Student: What is the target, and where does the antibody meet it?

Tutor: It is the EscF/YscF/HrpA family major needle subunit of an Aeromonas type III secretion system. The modelled site is mostly helical, mixing charged, polar and hydrophobic side chains. All structures and binding outcomes here are computed predictions, not measurements.

Student: The target sequence is: MDNVKALLNTSVADAKSSLECLLMSNPQQALDDAQLAVDFINQYGQAINQKSRMAMLATIVSKARKRLVK

The starting antibody Fv is: VH: QVQLVQSGAEVKKPGASVKVSCKASGYTFTDFAMHWVRQAPGQGLEWMGRINPEDGDTKYAPRLQDRVTMTRDTSTSTVYMELSSLRSEDTAVYYCARLMLNKQGAYWGQGTTVTVSS VL: DVVMTQSPLSLPVTLGQPASISCKSSQSLVDHIDVNGLHWFQQRPGQSPRRLIYKASNRDSGVPDRFSGSGSGTDFTLKISRVEAEDVGVYYCMQNWQQPKTFGQGTRLEIK

Computed backbone of the complex, before any changes:
Amino acid sequence: MDNVKALLNTSVADAKSSLECLLMSNPQQALDDAQLAVDFINQYGQAINQKSRMAMLATIVSKARKRLVK
Amino acid sequence: QVQLVQSGAEVKKPGASVKVSCKASGYTFTDFAMHWVRQAPGQGLEWMGRINPEDGDTKYAPRLQDRVTMTRDTSTSTVYMELSSLRSEDTAVYYCARLMLNKQGAYWGQGTTVTVSS
Amino acid sequence: DVVMTQSPLSLPVTLGQPASISCKSSQSLVDHIDVNGLHWFQQRPGQSPRRLIYKASNRDSGVPDRFSGSGSGTDFTLKISRVEAEDVGVYYCMQNWQQPKTFGQGTRLEIK
């Protein structure tokens, strides 16, 4: 929970950097964290106000899914 | 164990206000939005709005925006919904709910019946 | 506002037979990560609503596997493979794609 909250409360660039590091070592965890961050944004109806963060999270999800499929 | 416990039933006259409480337990109160949903007798569910308990930020359904106020008290983990200028069509069961979109689940209070009659 | 339209609104079913409930949204509910913001709730007589299905097709914990959800975009379906007496109640779809959050009108399931 605290790691996912950090993804919401830091800059998009810092959150992206953190998730790309995690993607290299643990792509399943990067996927799970990115998906949960999206769920938190949506629970407040903030997706339209967080377009850059949503786009970044979508990119991480796509990359993680590709790494988890051979 | 997540639990949402609401205040008791209310009977009000038209033009009055009602304030319903919802006490949360079993989770970190400030991590999740609290929603209010009402249901008139024999009718469907109507979303009234939500509050972010961390900073108190609110969003209300446009139909109710002029009459609804949601607040919270983080020291008691309690959310309040106040509806003013009551009319007979406001007669309903009022639910608080934690409506997360994932496997962490959705939890509803037991409901609070508000009856508006002259 | 996203309008959610359910059909049928009344659904009498013989015990042990399948049931199917349609929900259509006025806008696509698919988000940036290909997830549908569509959820199904059951409300038994005299009770608070209970979530059955989240994100169109995922059963909530403790929901029997006779319940299944399917669909994407604007067209969604809740199916009960074999209706039991405890399934009596009203079923609602809800979108959580945008605010205001909106529900379908409800489908009342009854045993005939």
């Amino acid at each position: 929970m605290d790691n996912v909250k950090a993804l919401l409360n830091t800059s998009v660039a810092d959150a992206k950097s953190s998730l790309e590091c995690l993607l290299m070592s643990n792509p399943q965890q990067a996927l799970d964290d990115a998906q949960l961050a999206v769920d938190f944004i949506n629970q407040y109806g903030q997706a339209i106000n967080q377009k850059s963060r949503m786009a970044m999270l979508a990119t991480i999800v796509s990359k993680a899914r590709k790494r988890l499929v051979k | 164990q997540v639990q949402l416990v609401q205040s008791g039933a209310e009977v009000k006259k038209p033009g009055a206000s009602v304030k319903v409480s919802c006490k949360a337990s079993g989770y970190t109160f400030t991590d999740f939005a609290m929603h209010w949903v009402r249901q008139a007798p024999g009718q469907g569910l109507e979303w009234m709005g939500r509050i972010n308990p961390e900073d108190g930020d609110t969003k209300y359904a446009p139909r109710l925006q002029d009459r609804v106020t949601m607040t919270r008290d983080t020291s008691t983990s309690t959310v309040y919904m106040e509806l003013s200028s009551l009319r007979s069509e406001d007669t309903a069961v009022y639910y608080c709910a934690r409506l997360m979109l994932n496997k962490q689940g959705a939890y509803w209070g037991q409901g609070t019946t508000v009856t508006v009659s002259s | 506002d996203v309008v959610m339209t359910q059909s049928p609104l009344s659904l009498p079913v013989t015990l042990g037979q399948p049931a199917s409930i349609s929900c259509k949204s006025s806008q696509s509910l698919v988000d940036h990560i290909d997830v549908n913001g569509l959820h199904w709730f059951q409300q038994r007589p005299g009770q608070s609503p209970r979530r059955l299905i989240y994100k169109a097709s995922n059963r909530d914990s403790g929901v029997p596997d006779r319940f299944s959800g399917s669909g994407s975009g604007t067209d969604f379906t809740l199916k009960i493979s074999r209706v039991e007496a405890e399934d009596v109640g009203v079923y609602y779809c809800m979108q959580n794609w945008q605010q205001p959050k909106t529900f379908g009108q409800g489908t009342r399931l009854e045993i005939k």

HC and LC mark its heavy and light chains, each numbered sequentially. What does the first trial, HC D31V/E54Q, do?

Tutor: It scores below the start, which remains the reference, our best design so far. HC D31 lies against target M1 and K5, and HC E54 grazes K5. Removing two acids near a lysine may cost attraction, but the variant cannot be placed reliably enough to tell.

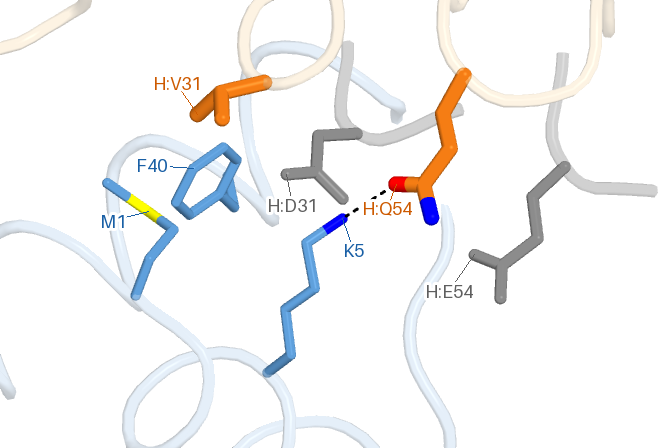
HC D31V/E54Q near target M1, K5 and F40, with old side chains gray, new ones orange and target residues blue. Only one of the repeated predictions is pictured each time, with dashes for its possible hydrogen bonds; the text follows the consensus of the predictions, so the two can differ.

Student: What about HC H35N with LC K101W?

Tutor: The pair is predicted to bind better and becomes the reference. LC K101 only skims target N42 and G45, whereas tryptophan rests against Q43, which HC position 35 stops brushing. HC D57 gains a hydrogen bond to target Q46, while HC F32 leaves target F40. The broad ring may supply useful packing, though neither replacement is tested alone.

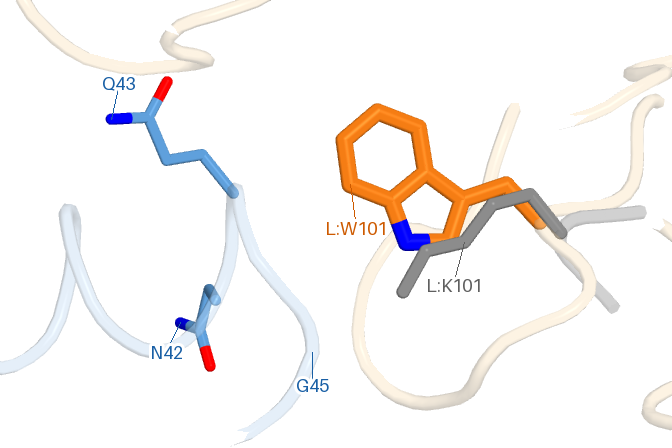
LC K101W beside target N42, Q43 and G45.

Student: And HC M100L/Q104Y with LC G37R?

Tutor: This scores above the reference, and all three replacements carry forward. HC L100 keeps methionine's contacts with target D39, F40 and Q43. HC Y104 packs against target M1 and L36, which glutamine hardly reaches. LC R37 forms a salt bridge to target D39, where glycine offers no lasting contact. Both charge pairing and added packing plausibly help.

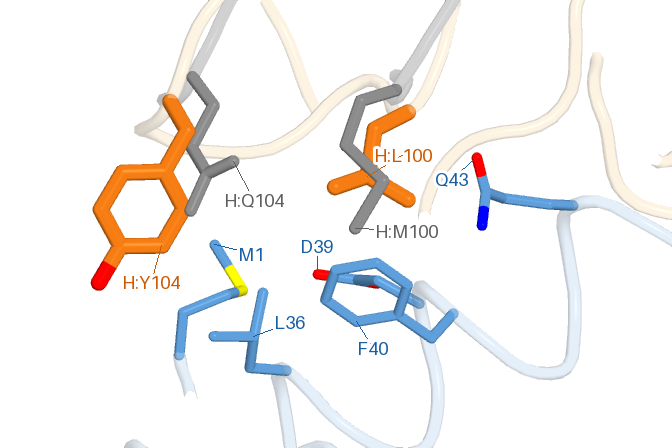
HC M100L/Q104Y with target M1, L36, D39, F40 and Q43.

Student: How does HC D31Q/L100K fare?

Tutor: It is predicted to bind far more weakly. HC position 31 trades its salt bridge with target K5 for contact with M1. HC K100 gives up leucine's packing and merely brushes target Q43, suggesting that a charge suits the spot beside F40 poorly. HC E54 picks up a bridge to target K5, apparently too little to compensate.

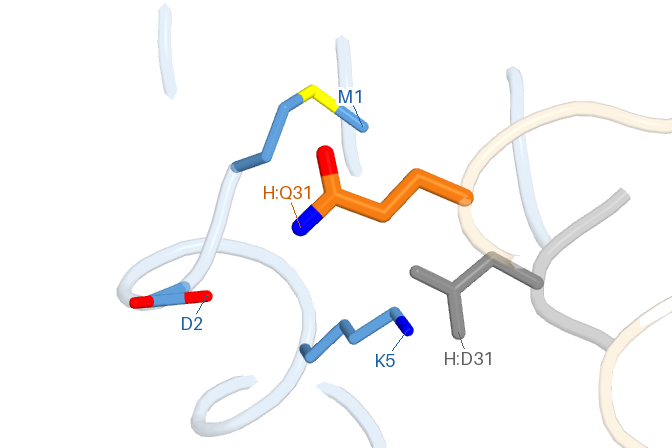
HC D31Q near target M1, D2 and K5.

Student: What happens with HC F32A/N102Y and LC R37L?

Tutor: Predicted binding is worse. Alanine loses HC F32's packing against target M1 and F40. HC Y102 still touches target D39 but lacks asparagine's hydrogen bond, and LC L37 cannot keep the salt bridge. That carboxylate seems to need polar partners, although the missing phenyl ring may also matter.

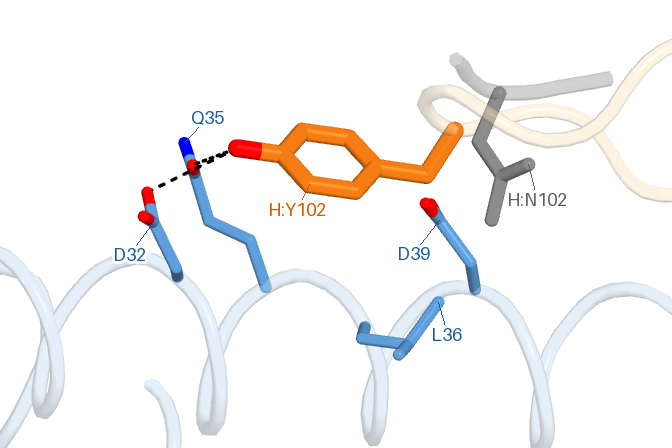
HC N102Y beside target D32, Q35, L36 and D39.

Student: And HC N52L with LC I33F?

Tutor: That trial scores far below the reference. Leucine, like asparagine, contacts target Y44. LC F33 keeps target V38, A58 and V61, drops Q35 and adds M54 and L57. Meanwhile LC H32, W97 and Q99 lose their packing against target M54, Q46 and G45 respectively, so the larger ring may disturb how the light chain sits.

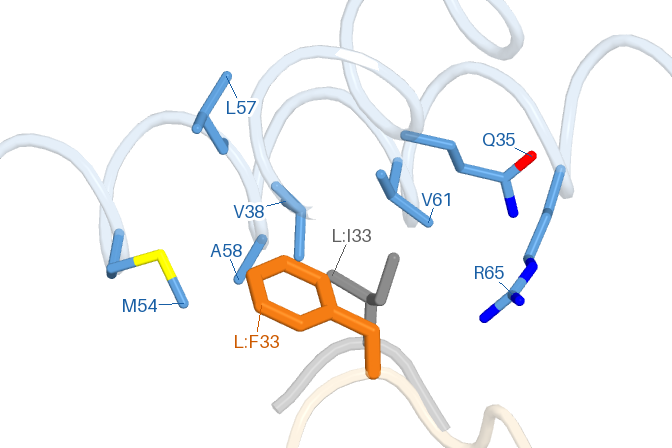
LC I33F among target V38, M54, L57, A58 and V61.

Student: What of HC Y104S with LC R37Y?

Tutor: Much weaker binding is predicted. The small serine loses HC Y104's contacts with target M1 and L36. LC Y37 hydrogen bonds to target N42 in place of arginine's bridge to D39, and LC H32 and I33 also lose some packing. The new bond seems a poor exchange for all that.

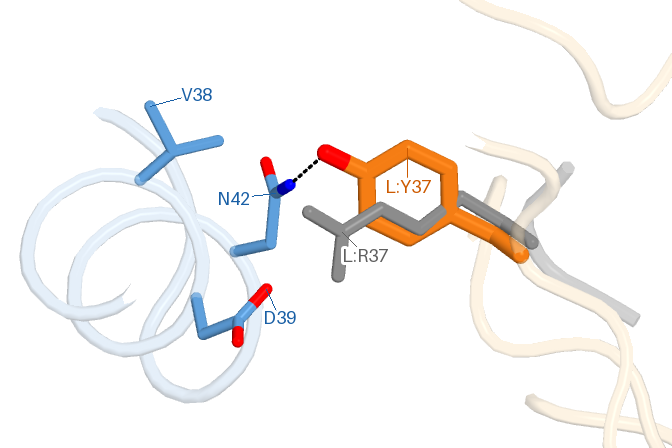
LC R37Y near target V38, D39 and N42.

Student: How about LC R37I/K55R/W101T?

Tutor: It is predicted to bind far worse. LC R55 preserves lysine's salt bridge to target D39, but isoleucine loses the bridge from LC position 37, and threonine loses tryptophan's contact with target Q43. Those losses are likelier causes than the exchange that keeps its charge.

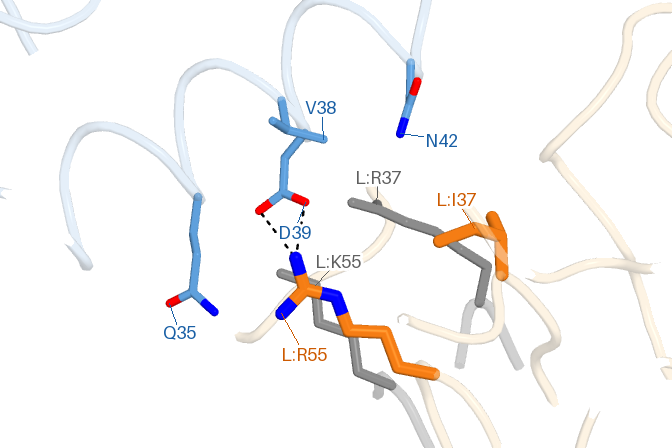
LC R37I/K55R with target Q35, V38, D39 and N42.

Student: What does HC N52V with LC I33W give?

Tutor: It scores far below the reference. There, HC N52 meets target Y44, and LC I33 nestles among target Q35, V38, A58 and V61. Tryptophan could be too bulky for that patch, but the variant's placement is too uncertain for contacts to explain the result.

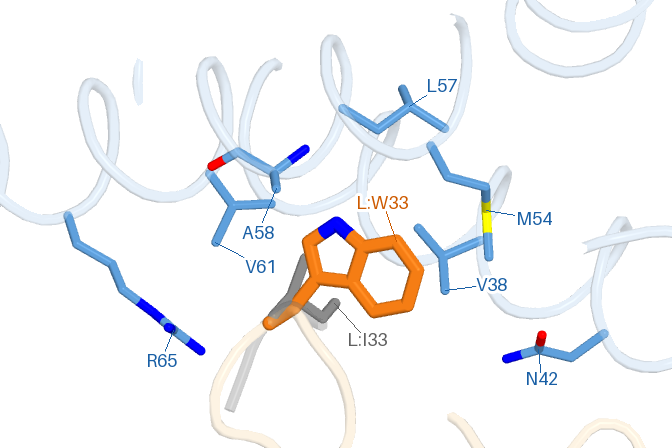
LC I33W near target V38, M54, A58 and V61.

Student: And HC F32L/N52W with LC N96L?

Tutor: This variant is predicted to bind much more weakly. The replacements affect HC F32 against target M1 and F40, HC N52 against target Y44, and LC N96, whose backbone hydrogen bonds to target N42. No trustworthy arrangement emerges, so the cause stays open.

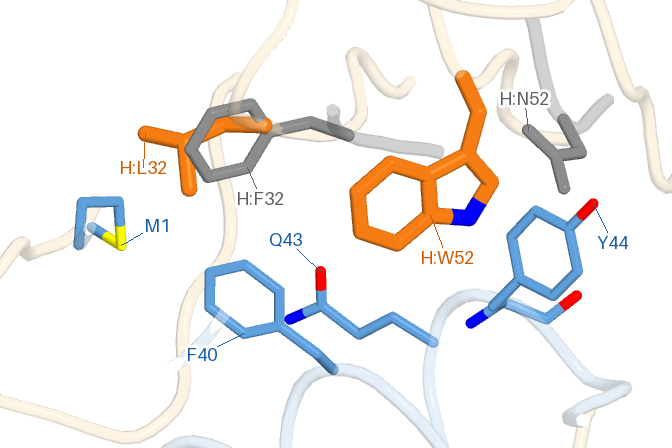
HC F32L/N52W beside target M1, F40, Q43 and Y44.

Student: Where does LC K55N/Q99A land?

Tutor: It scores far below the reference. Neutral asparagine loses LC K55's bridge to target D39, and alanine loses LC Q99's contact with target G45. Packing against target K5, F40 and Q46 also slips elsewhere. LC R37 is still present, so target D39 may favor having both positive partners.

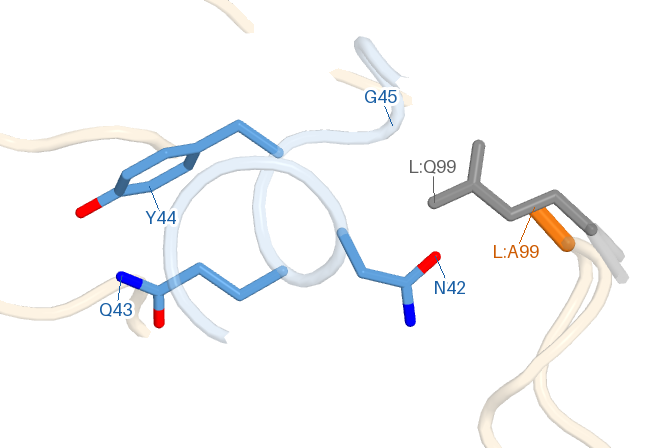
LC Q99A near target N42, Q43, Y44 and G45.

Student: What about HC F32W/N52D with LC I33L?

Tutor: Predicted binding is far worse. The trial enlarges the ring beside target M1 and F40, puts a charge beside Y44, and alters the branching beside V38 and V61. Any of these might spoil the fit, but there is no dependable model of the new contacts.

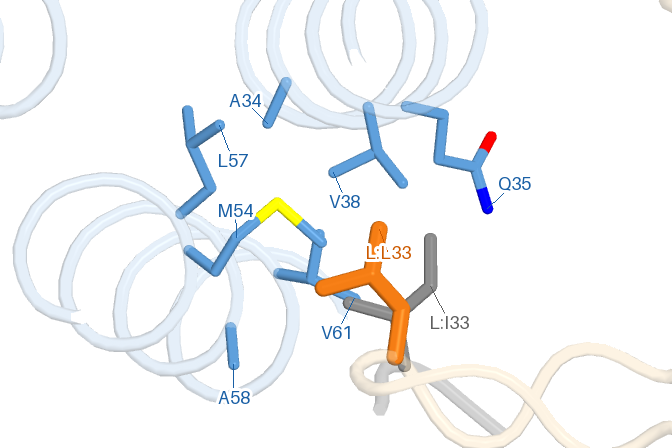
LC I33L among target Q35, V38, A58 and V61.

Student: And HC N35H with LC W97I?

Tutor: This is predicted to bind more tightly and becomes the reference. The restored HC H35 lightly touches target Q43, while LC I97 gives up tryptophan's contacts with target Q46. Those changes hardly explain a gain. It may be indirect: LC H32 now packs against target V38 and hydrogen bonds to the backbone of M54, and the HC D31 backbone bonds to target Y44.

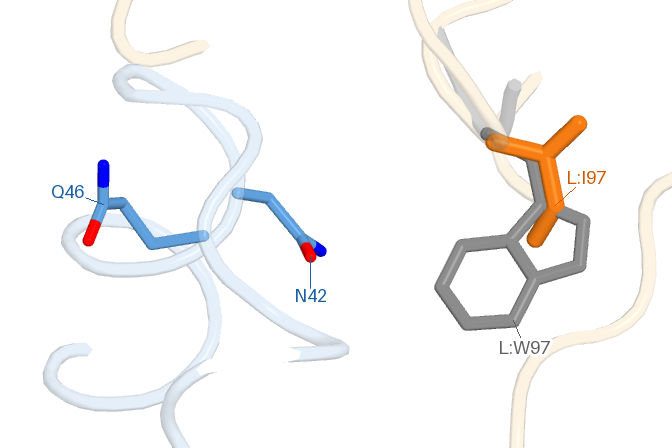
LC W97I beside target N42 and Q46.

Student: How does LC D34E/R37Y compare?

Tutor: It scores below the new reference. Either acid at LC position 34 only grazes target R65. Tyrosine exchanges the bridge to target D39 for glancing contacts with V38, D39 and N42. The heavy chain gains contacts with target Q43, G45 and Q46, but the lost charge pair probably outweighs them.

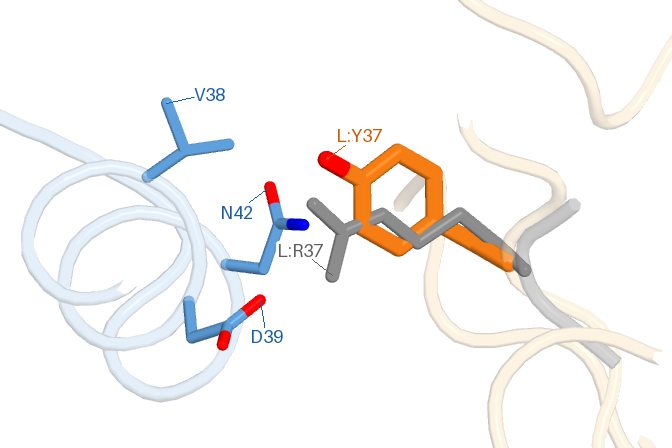
LC R37Y with target V38, D39 and N42.

Student: What happens with HC R50F/L100D?

Tutor: It is predicted to bind far more weakly. Phenylalanine lies against target Q43 and Y44 but cannot make arginine's hydrogen bond to the Y44 backbone. Aspartate loses leucine's packing and may be repelled by target D39. HC F32 also leaves target F40, and the HC A33 backbone loses its bond to target Q43.

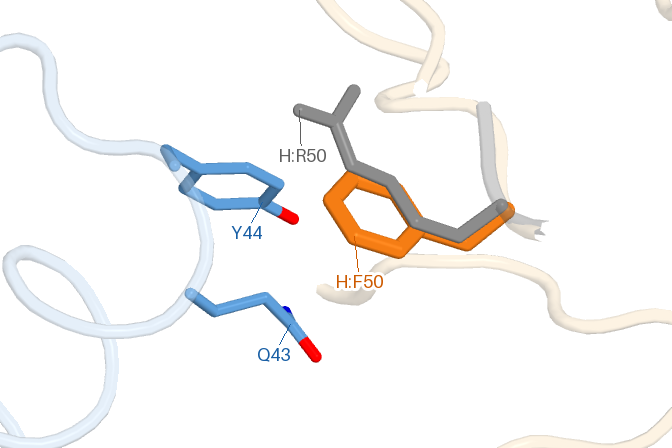
HC R50F near target Q43 and Y44, with the old binder overlaid on the new pose.

Student: Which design is best overall?

Tutor: The one carrying HC M100L/Q104Y and LC G37R/W97I/K101W, with HC H35 restored. It scores far above the start, and its predicted interface is moderately confident.

Its sequence is: VH: QVQLVQSGAEVKKPGASVKVSCKASGYTFTDFAMHWVRQAPGQGLEWMGRINPEDGDTKYAPRLQDRVTMTRDTSTSTVYMELSSLRSEDTAVYYCARLLLNKYGAYWGQGTTVTVSS VL: DVVMTQSPLSLPVTLGQPASISCKSSQSLVDHIDVNRLHWFQQRPGQSPRRLIYKASNRDSGVPDRFSGSGSGTDFTLKISRVEAEDVGVYYCMQNIQQPWTFGQGTRLEIK

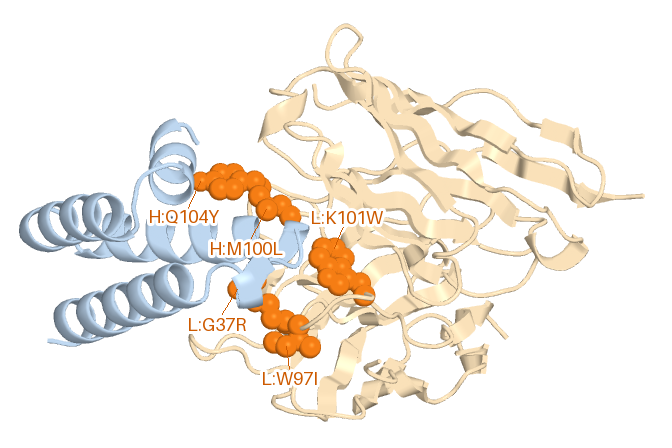
The final complex, with the target pale blue, the binder pale orange and side chains differing from the start as orange spheres.

Student: What does this target want from a binder?

Tutor: The predictions favor surrounding target D39 with positive charges at LC R37 and K55 and a hydrogen bond from HC N102. Around that, they favor hydrophobic packing: HC L100 and F32 against target F40, HC Y104 against target L36, LC W101 against target Q43, and a compact LC I33 against target V38, A58 and V61. They also favor an acidic HC D31 by target K5, polar HC R50 and N52 by target Y44, and LC Q99 by target G45.

They argue against removing partners of target D39, putting either charge at HC position 100, or shrinking the rings at HC 32, HC 104 and LC 101. Every trial replacing HC N52 or LC I33 also scores far below its reference. Because replacements always come in groups, each preference is an inference about that position.